The chemical problem at this site was how to cover exposed aromatic and aliphatic side chains while accommodating the acids and arginines scattered among them. The target was a tetratricopeptide repeat protein from Polyangium spumosum. All structures and binding outcomes here were computed, not measured.

Target sequence: MHEPNDEPSAGDEPELCWSCRENEATDPFAYRGGPITLVCARCLEWLRLRDELEQVCSRSLELTELGRFDEALACLDAFSKKSDHCDPSREFARGCARYRAMILCDAGRYAEAEQACEAWAQLGFRSAWERREHGLEKARVLVALGRPREALAAIEEALGHRDTYLLDIGEPLVALVELSGELGQPVDPKWRGLAAAVSEAYGIEMPAHDSLEKIMLALAETTKQLLPKRARDAYHVGAGEDTP

Starting minibinder, 93 residues: SQKRILRQFKNILYMQRNDKEYFLKTYSEENPELFKQYLEAIKKYVEKKYKEAIKELKDNFDKKDEKTILVARILKLEYKEFIKEIEDGKKKN

The predicted pose of the binder on its target:
């Protein structure tokens, strides 16, 4: 018997979640006022938790500035517990580990800060920028633990993850110079070219120096006190945009 | 302090880099126009946060103080660097 059936056929499938492409899309989502996409409830919860992580991290930094370190850590721990069921990429775990390391180090709890850095590394990195930030935080902790040779290695690794962002090399150069001096070692000559490029890009007037170490110390001192007056002018993207 | 304002803005940039990476993996090949719209949303959010950071800095600190001047310069450089990163992401798709 043939009768047309106006009911949905077996081929009428619900739209899949734009985020996971696996579950039925049930909810609209507008990222920061951007375009609306349809997502499943699981992905919607995950997307909302990403926004919450930003706010938790911002609050933890406010508490840290006030010296309220245990409260800052409690904010991160509460978020970790809340978000654990919905962290397949481990992005929340990495974010919490990063800020936990920063806060513990600020609090002088260096052994725990090292454990947080290690936990962060064992979760893996999503970008060259994240690898660099991890190396810098690890070095800061290792110096505080009295292990400057290991800190130097971490800083050299962080410099190896350079990208196009010139501003990000000033801090590791300062750390490199300070640790090299503490260890009684000259700065590795391979960083001399980088120091010269940074000096030129920032417009730093270097005193006459008879060694790379003195040049690096002068650059490090300028970076610590002031971003060079030409930093916004000299960066490869912004150097052609700004004039004195 | 001026340092806190800077750390908070750098935190926002860190989170937005993570969001950019998510949208790259989720949408860039499958729906490049939607990806560009998400990048534009990120850009507008960071611009808003940059303006808020500069306002807080100017409202609460002496603008002739060297630390205030340094933080303002770094905020601007971080902002401009991030915006270039976003614009490059649009052009590659």

The binder's first helix ran from the target's E65, past L61 and Y99, to W18. Its second helix lay against the target's Y31 loop, and its third reached the target's Y165 and L167. Every substitution below was in the binder.

## Candidate 1

Relative to the starting design, R7→E, Y45→E and I74→W together were predicted to bind worse. Reversing the charge at position 7 in helix 1 traded a salt bridge with target D106 for one with R98. In helix 2, E45 paired with target R32 but lost the tyrosine's contact with E54. In helix 3, W74 reached target L167, Y202 and L226. The binder shifted, and despite these new contacts the set was dropped.

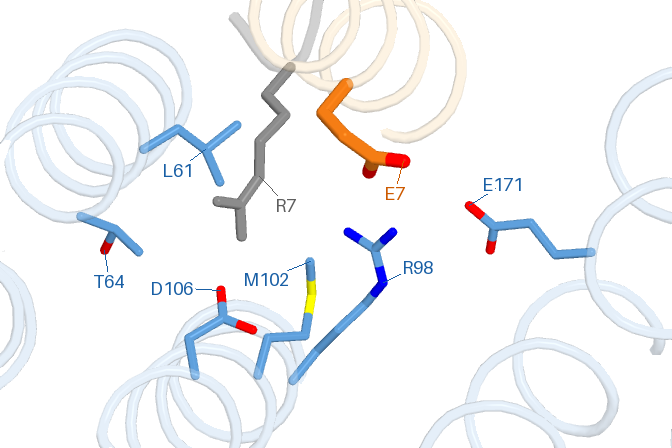
R7→E near target R98 and D106, with the old side chain gray, the new one orange and target residues blue. Each close-up shows one of several predicted models, with close polar atoms joined by dashes; a bond that most other predictions lack is treated as absent in the text.

## Candidate 2

The combination R4→E, Q8→K and Y22→S came out looser than the working design in the prediction. Position 4 lost its salt bridge to target E65, and position 8 its hydrogen bonds to target S58 and E62. The small S22 hydrogen-bonded to target R126 but gave up the ring's packing against W46, L47 and R50. Any of these helix 1 losses could have been responsible.

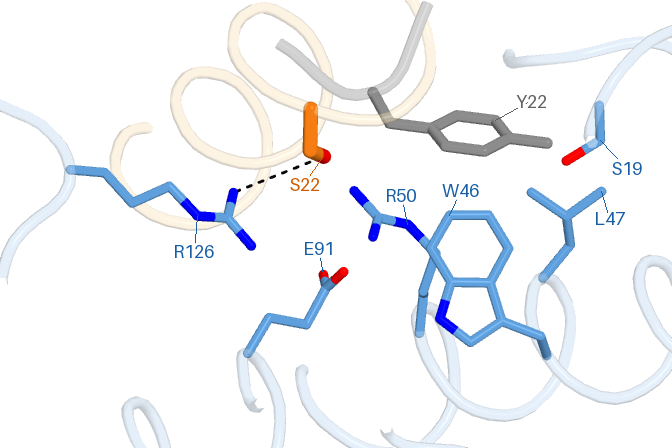
Y22→S among target S19, W46, L47, R50 and R126.

## Candidate 3

With Q8→T, Y14→D and L77→K in place, the binder was predicted to underperform the working design. T8 only grazed target S58, apparently too short to make glutamine's hydrogen bonds. D14 formed a salt bridge with target R98 and stayed against W129, but lost the hydrogen bond to E130. In helix 3, position 77 moved from target L227 to A201. None of the three was kept.

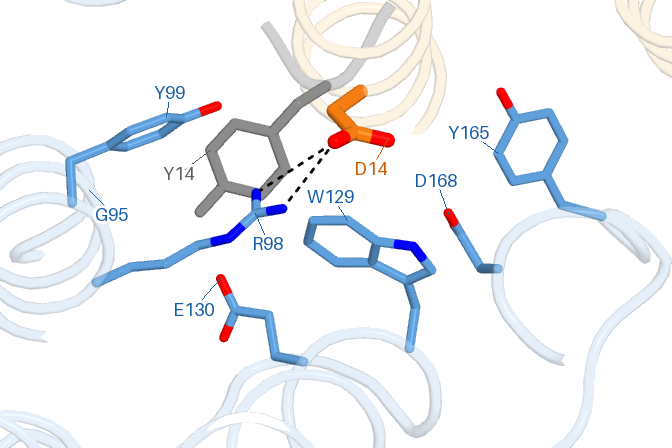
Y14→D beside target R98, W129 and E130.

## Candidate 4

Compared with the working design, Y45→F was expected to bind about the same. The ring still rested on target R32, while the contact with E54, including the hydroxyl's hydrogen bond, disappeared. That suggested the bond contributed little overall, as often happens where water can take its place. Tyrosine stayed.

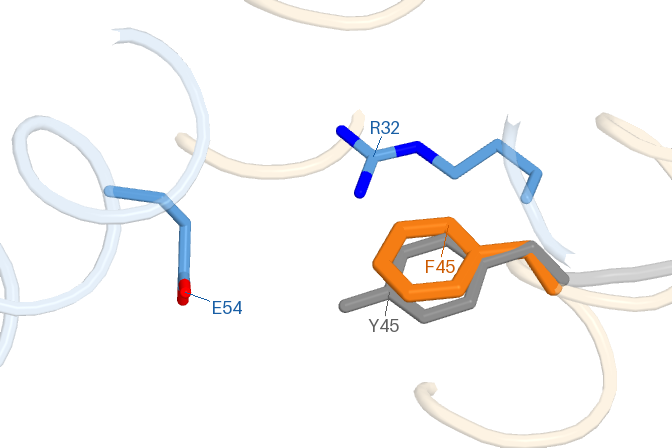
Y45→F with target R32 and E54.

## Candidate 5

For Y27→L, the prediction was tighter binding than the working design. Both side chains, late in helix 1, lay against target W18, but the binder settled differently with leucine. Its K10 gained contact with target E133, N11 with target R98 and Y22 with target W18, while helix 2 lost some packing. The smaller side chain may have let helix 1 seat better. This became the working design.

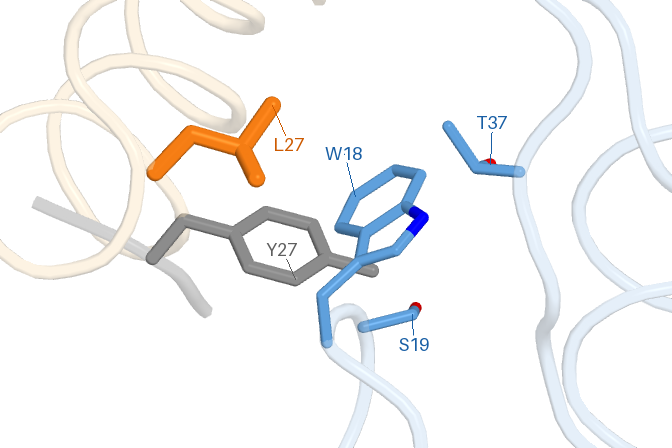
Y27→L near target W18, S19 and T37.

## Candidate 6

Carrying E78→M, the binder fell short of the working design in predicted binding. The helix 3 glutamate had formed a salt bridge with target R132, whereas methionine merely brushed target L167 and D168. A charge pair seemed to have been surrendered for almost no nonpolar burial, and E78 was retained.

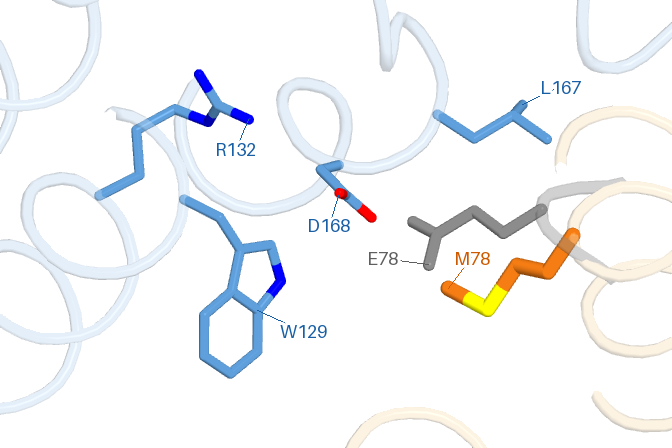
E78→M near target R132, L167 and D168.

## Candidate 7

Against the working design, M15→F, N18→K and Y45→E were predicted to bind worse. F15 added target C57 and Y99 to methionine's L53 and E54 contacts, and K18 formed a salt bridge with target E91. E45, however, lost the tyrosine's hold on target R32 and E54, and the binder's N-terminal end shed contacts. Both candidates carrying E45 had fared worse, which cast suspicion on it without isolating it.

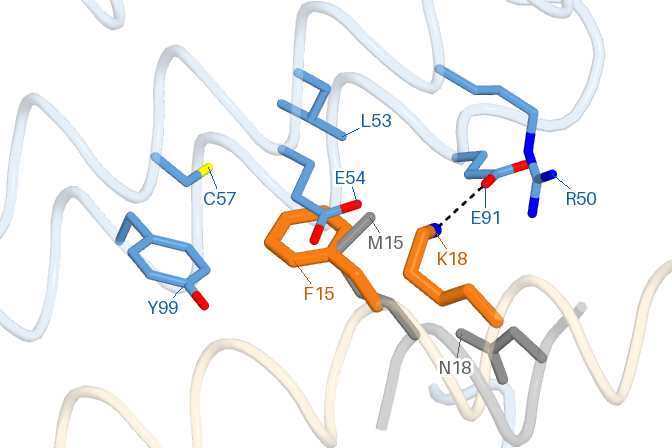
M15→F and N18→K with target L53, C57, E91 and Y99.

## Candidate 8

T26→K came out far looser than the working design in the prediction. The helix 1 threonine had rested against target W18, while lysine found no lasting partner. As the binder moved, its R7 left target M102 and its K10 left target W129 and E133. The penalty may therefore have reflected how the whole helix repositioned in this design. T26 stayed.

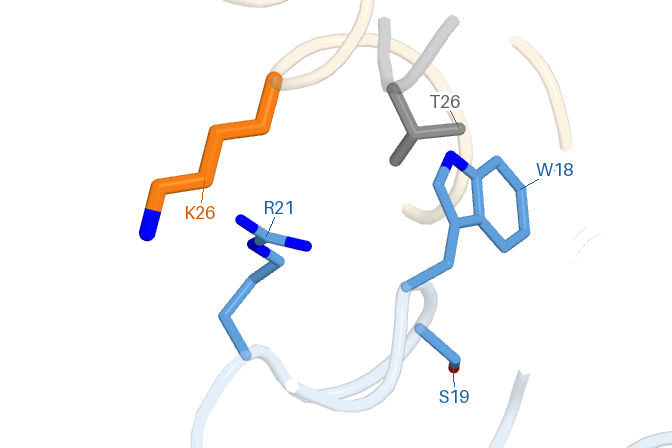
T26→K beside target W18, S19 and R21.

## Candidate 9

With S1→H, R4→L and R7→N, the binder was predicted to underperform the working design by a wide margin. H1 still hydrogen-bonded to target E65, and L4 kept the packing on target L61, E62 and E65 without the salt bridge. N7 lost both the charge pair with target D106 and the contact with M102. Position 7 looked the likeliest cause, though it was not changed alone.

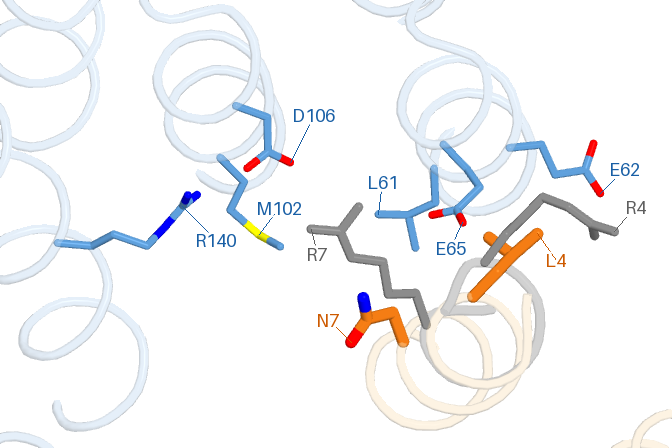
R4→L and R7→N near target L61, E65, M102 and D106.

## Candidate 10

Relative to the working design, S1→E, L70→Q and I74→M were expected to bind much worse. E1 preserved the backbone hydrogen bond to target E65, although it put one acid near another. In helix 3, polar Q70 lost leucine's contact with target V174, and position 74 moved from target G170 to M216. Binder K10 again left target W129 and E133. These effects could not be separated, and the set was discarded.

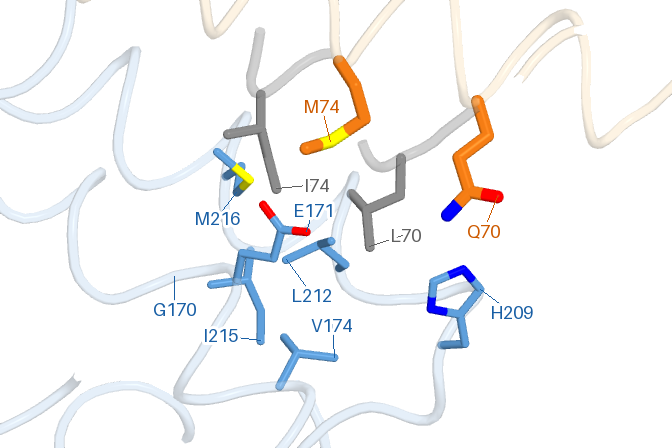
I74→M and L70→Q with target G170, V174 and M216.

## Candidate 11

For R4→Y, N11→L and K67→R, the computed binding was tighter than the working design's. N11 had hydrogen-bonded to target R98 and Y99; leucine instead nestled among C57, S58, L61 and Y99. Y4 covered target L61, E62 and E65 as arginine had, minus the salt bridge, and R67 lost the lysine's pairing with target E178.

Burying leucine in a largely nonpolar patch plausibly outweighed the lost polar contacts, but no single substitution could be credited. All three joined L27 in the working design.

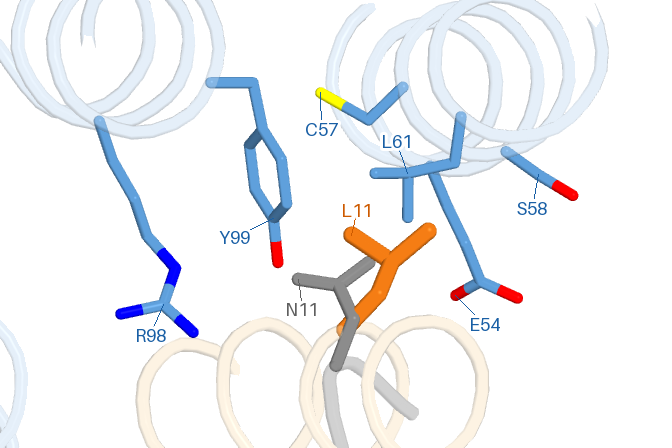
N11→L among target C57, S58, L61, R98 and Y99.

## Candidate 12

Once L6→P, Q16→H and E66→D were in place, predicted binding fell far below that of the working design. H16 kept a hydrogen bond to target R32 but lost the one to Y31, and binder A41 and I42 also left that ring. Neither P6 nor D66 held a stable contact. Proline lacks the backbone NH that a helix needs, so it may have disturbed helix 1 from a position that hardly met the target.

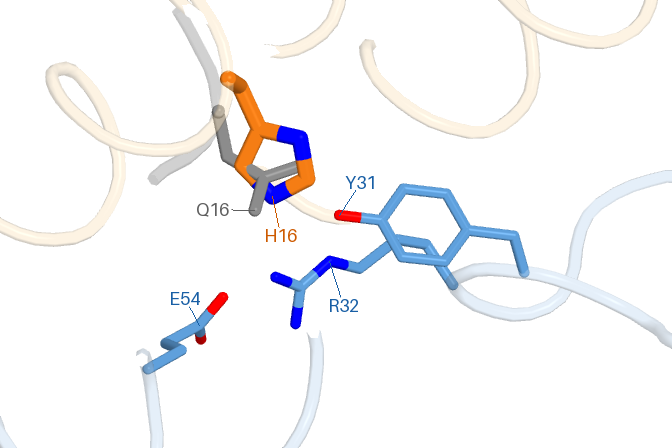
Q16→H beside target Y31, R32 and E54.

## Candidate 13

Compared with the working design, R73→K was predicted to bind about equally. The helix 3 arginine had hydrogen-bonded to the backbone of target Y202. Lysine made no persistent contact, yet the binder stayed in place, suggesting that this bond was dispensable. R73 was retained.

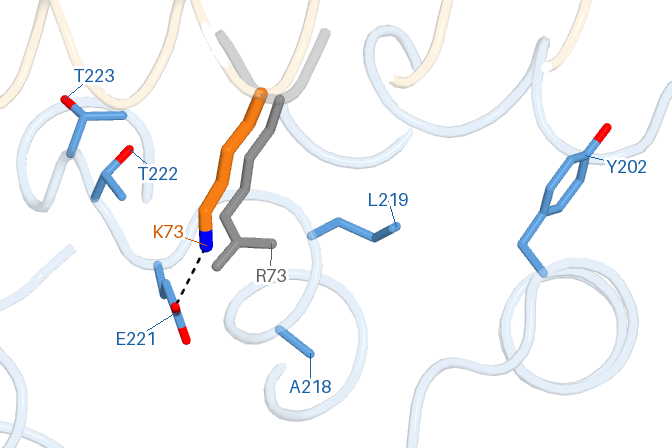
R73→K near target Y202, E221 and T222.

## Candidate 14

The set E30→Y, A41→V and I74→L was modelled as far looser than the working design. Beforehand, E30 had lain against target R21, A41 against target Y31, and I74 had skimmed target Y202. The variant could not be placed reliably on the target, so there were no new contacts to explain the result. It was dropped.

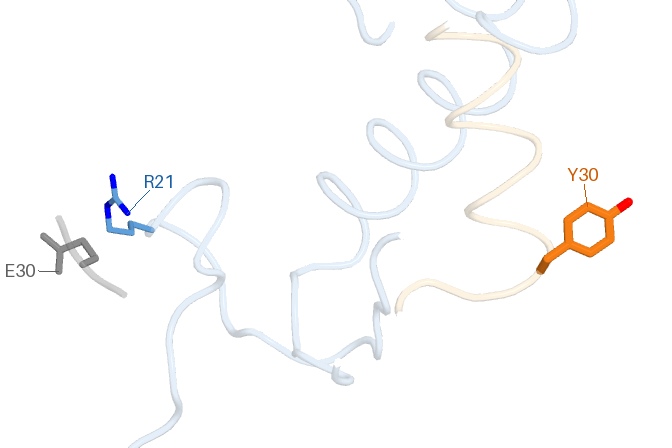
E30→Y beside target R21, with the variant laid onto the earlier design's pose.

## Candidate 15

With T26→K, now in the design carrying Y4, L11 and R67, the binder roughly matched the working design in the prediction. Lysine again found no stable partner, giving up contacts with target W18, S19 and R21. This time the shifted binder gained a salt bridge from R17 to target D168 and a hydrogen bond from Y22 to the backbone of target R126. These may have compensated; the large penalty seen earlier evidently depended on the surrounding sequence. T26 stayed.

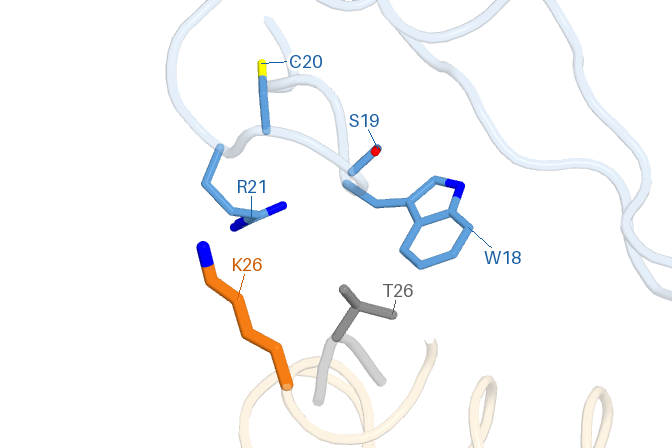
T26→K with target W18, S19, C20 and R21.

## Candidate 16

Relative to the working design, Y14→E, M15→F and Y38→I were expected to bind about the same. E14 lost target G95 and E130 but stayed against W129, paired with R98 and hydrogen-bonded to Y99. F15 added target C57, while I38 in helix 2 kept target Y31 and lost W18 and T37. Gains and losses may have cancelled, and the set was not adopted.

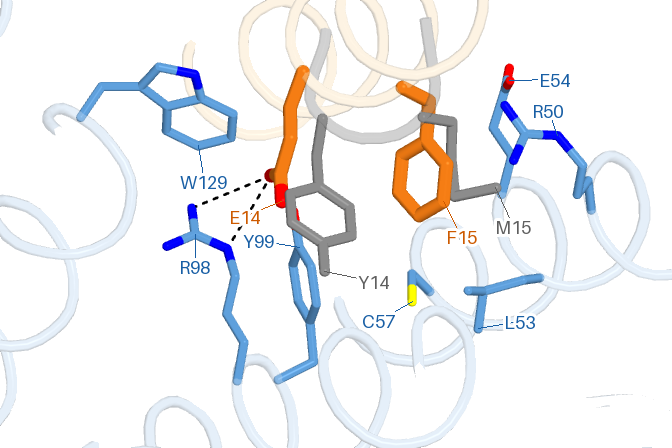
Y14→E and M15→F among target C57, R98, Y99 and W129.

## What the predictions favored

The best design was candidate 11, carrying R4→Y, N11→L, Y27→L and K67→R. It was predicted to bind far better than the start, with a confidently modelled interface.

Final sequence: SQKYILRQFKLILYMQRNDKEYFLKTLSEENPELFKQYLEAIKKYVEKKYKEAIKELKDNFDKKDERTILVARILKLEYKEFIKEIEDGKKKN

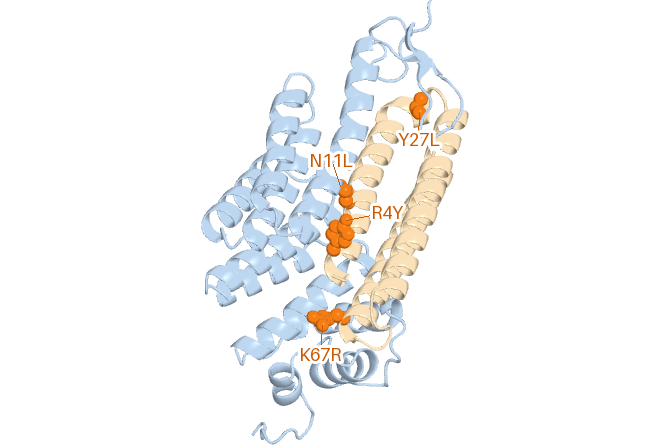
The final complex, with the target pale blue, the binder pale orange and side chains that differ from the start as orange spheres.

Helix 1 carried most of the interface. The predictions favored leucine at binder position 27 against target W18, the only improvement traced to one substitution. As part of a set, they also favored leucine at 11 between target C57, L61 and Y99, and tyrosine at 4 over target L61, E62 and E65.

Around those, the favored design kept long polar side chains with matching partners: R7 with target D106, Q8 with target S58, K10 with target E133 and E171, and E78 with target R132. Binder Y22 covered target W46 and L47, while Q16 and helix 2 held target Y31. Either tyrosine or phenylalanine served at position 45 against target R32.

The predictions argued against trading the acid at 78 for methionine and, less directly, against proline in helix 1, glutamate at 45, or shorter side chains at 7, 8 and 22. Lysine at 26 was neutral at best. New salt bridges were no guarantee of better predicted binding when existing packing and hydrogen bonds were lost along the way.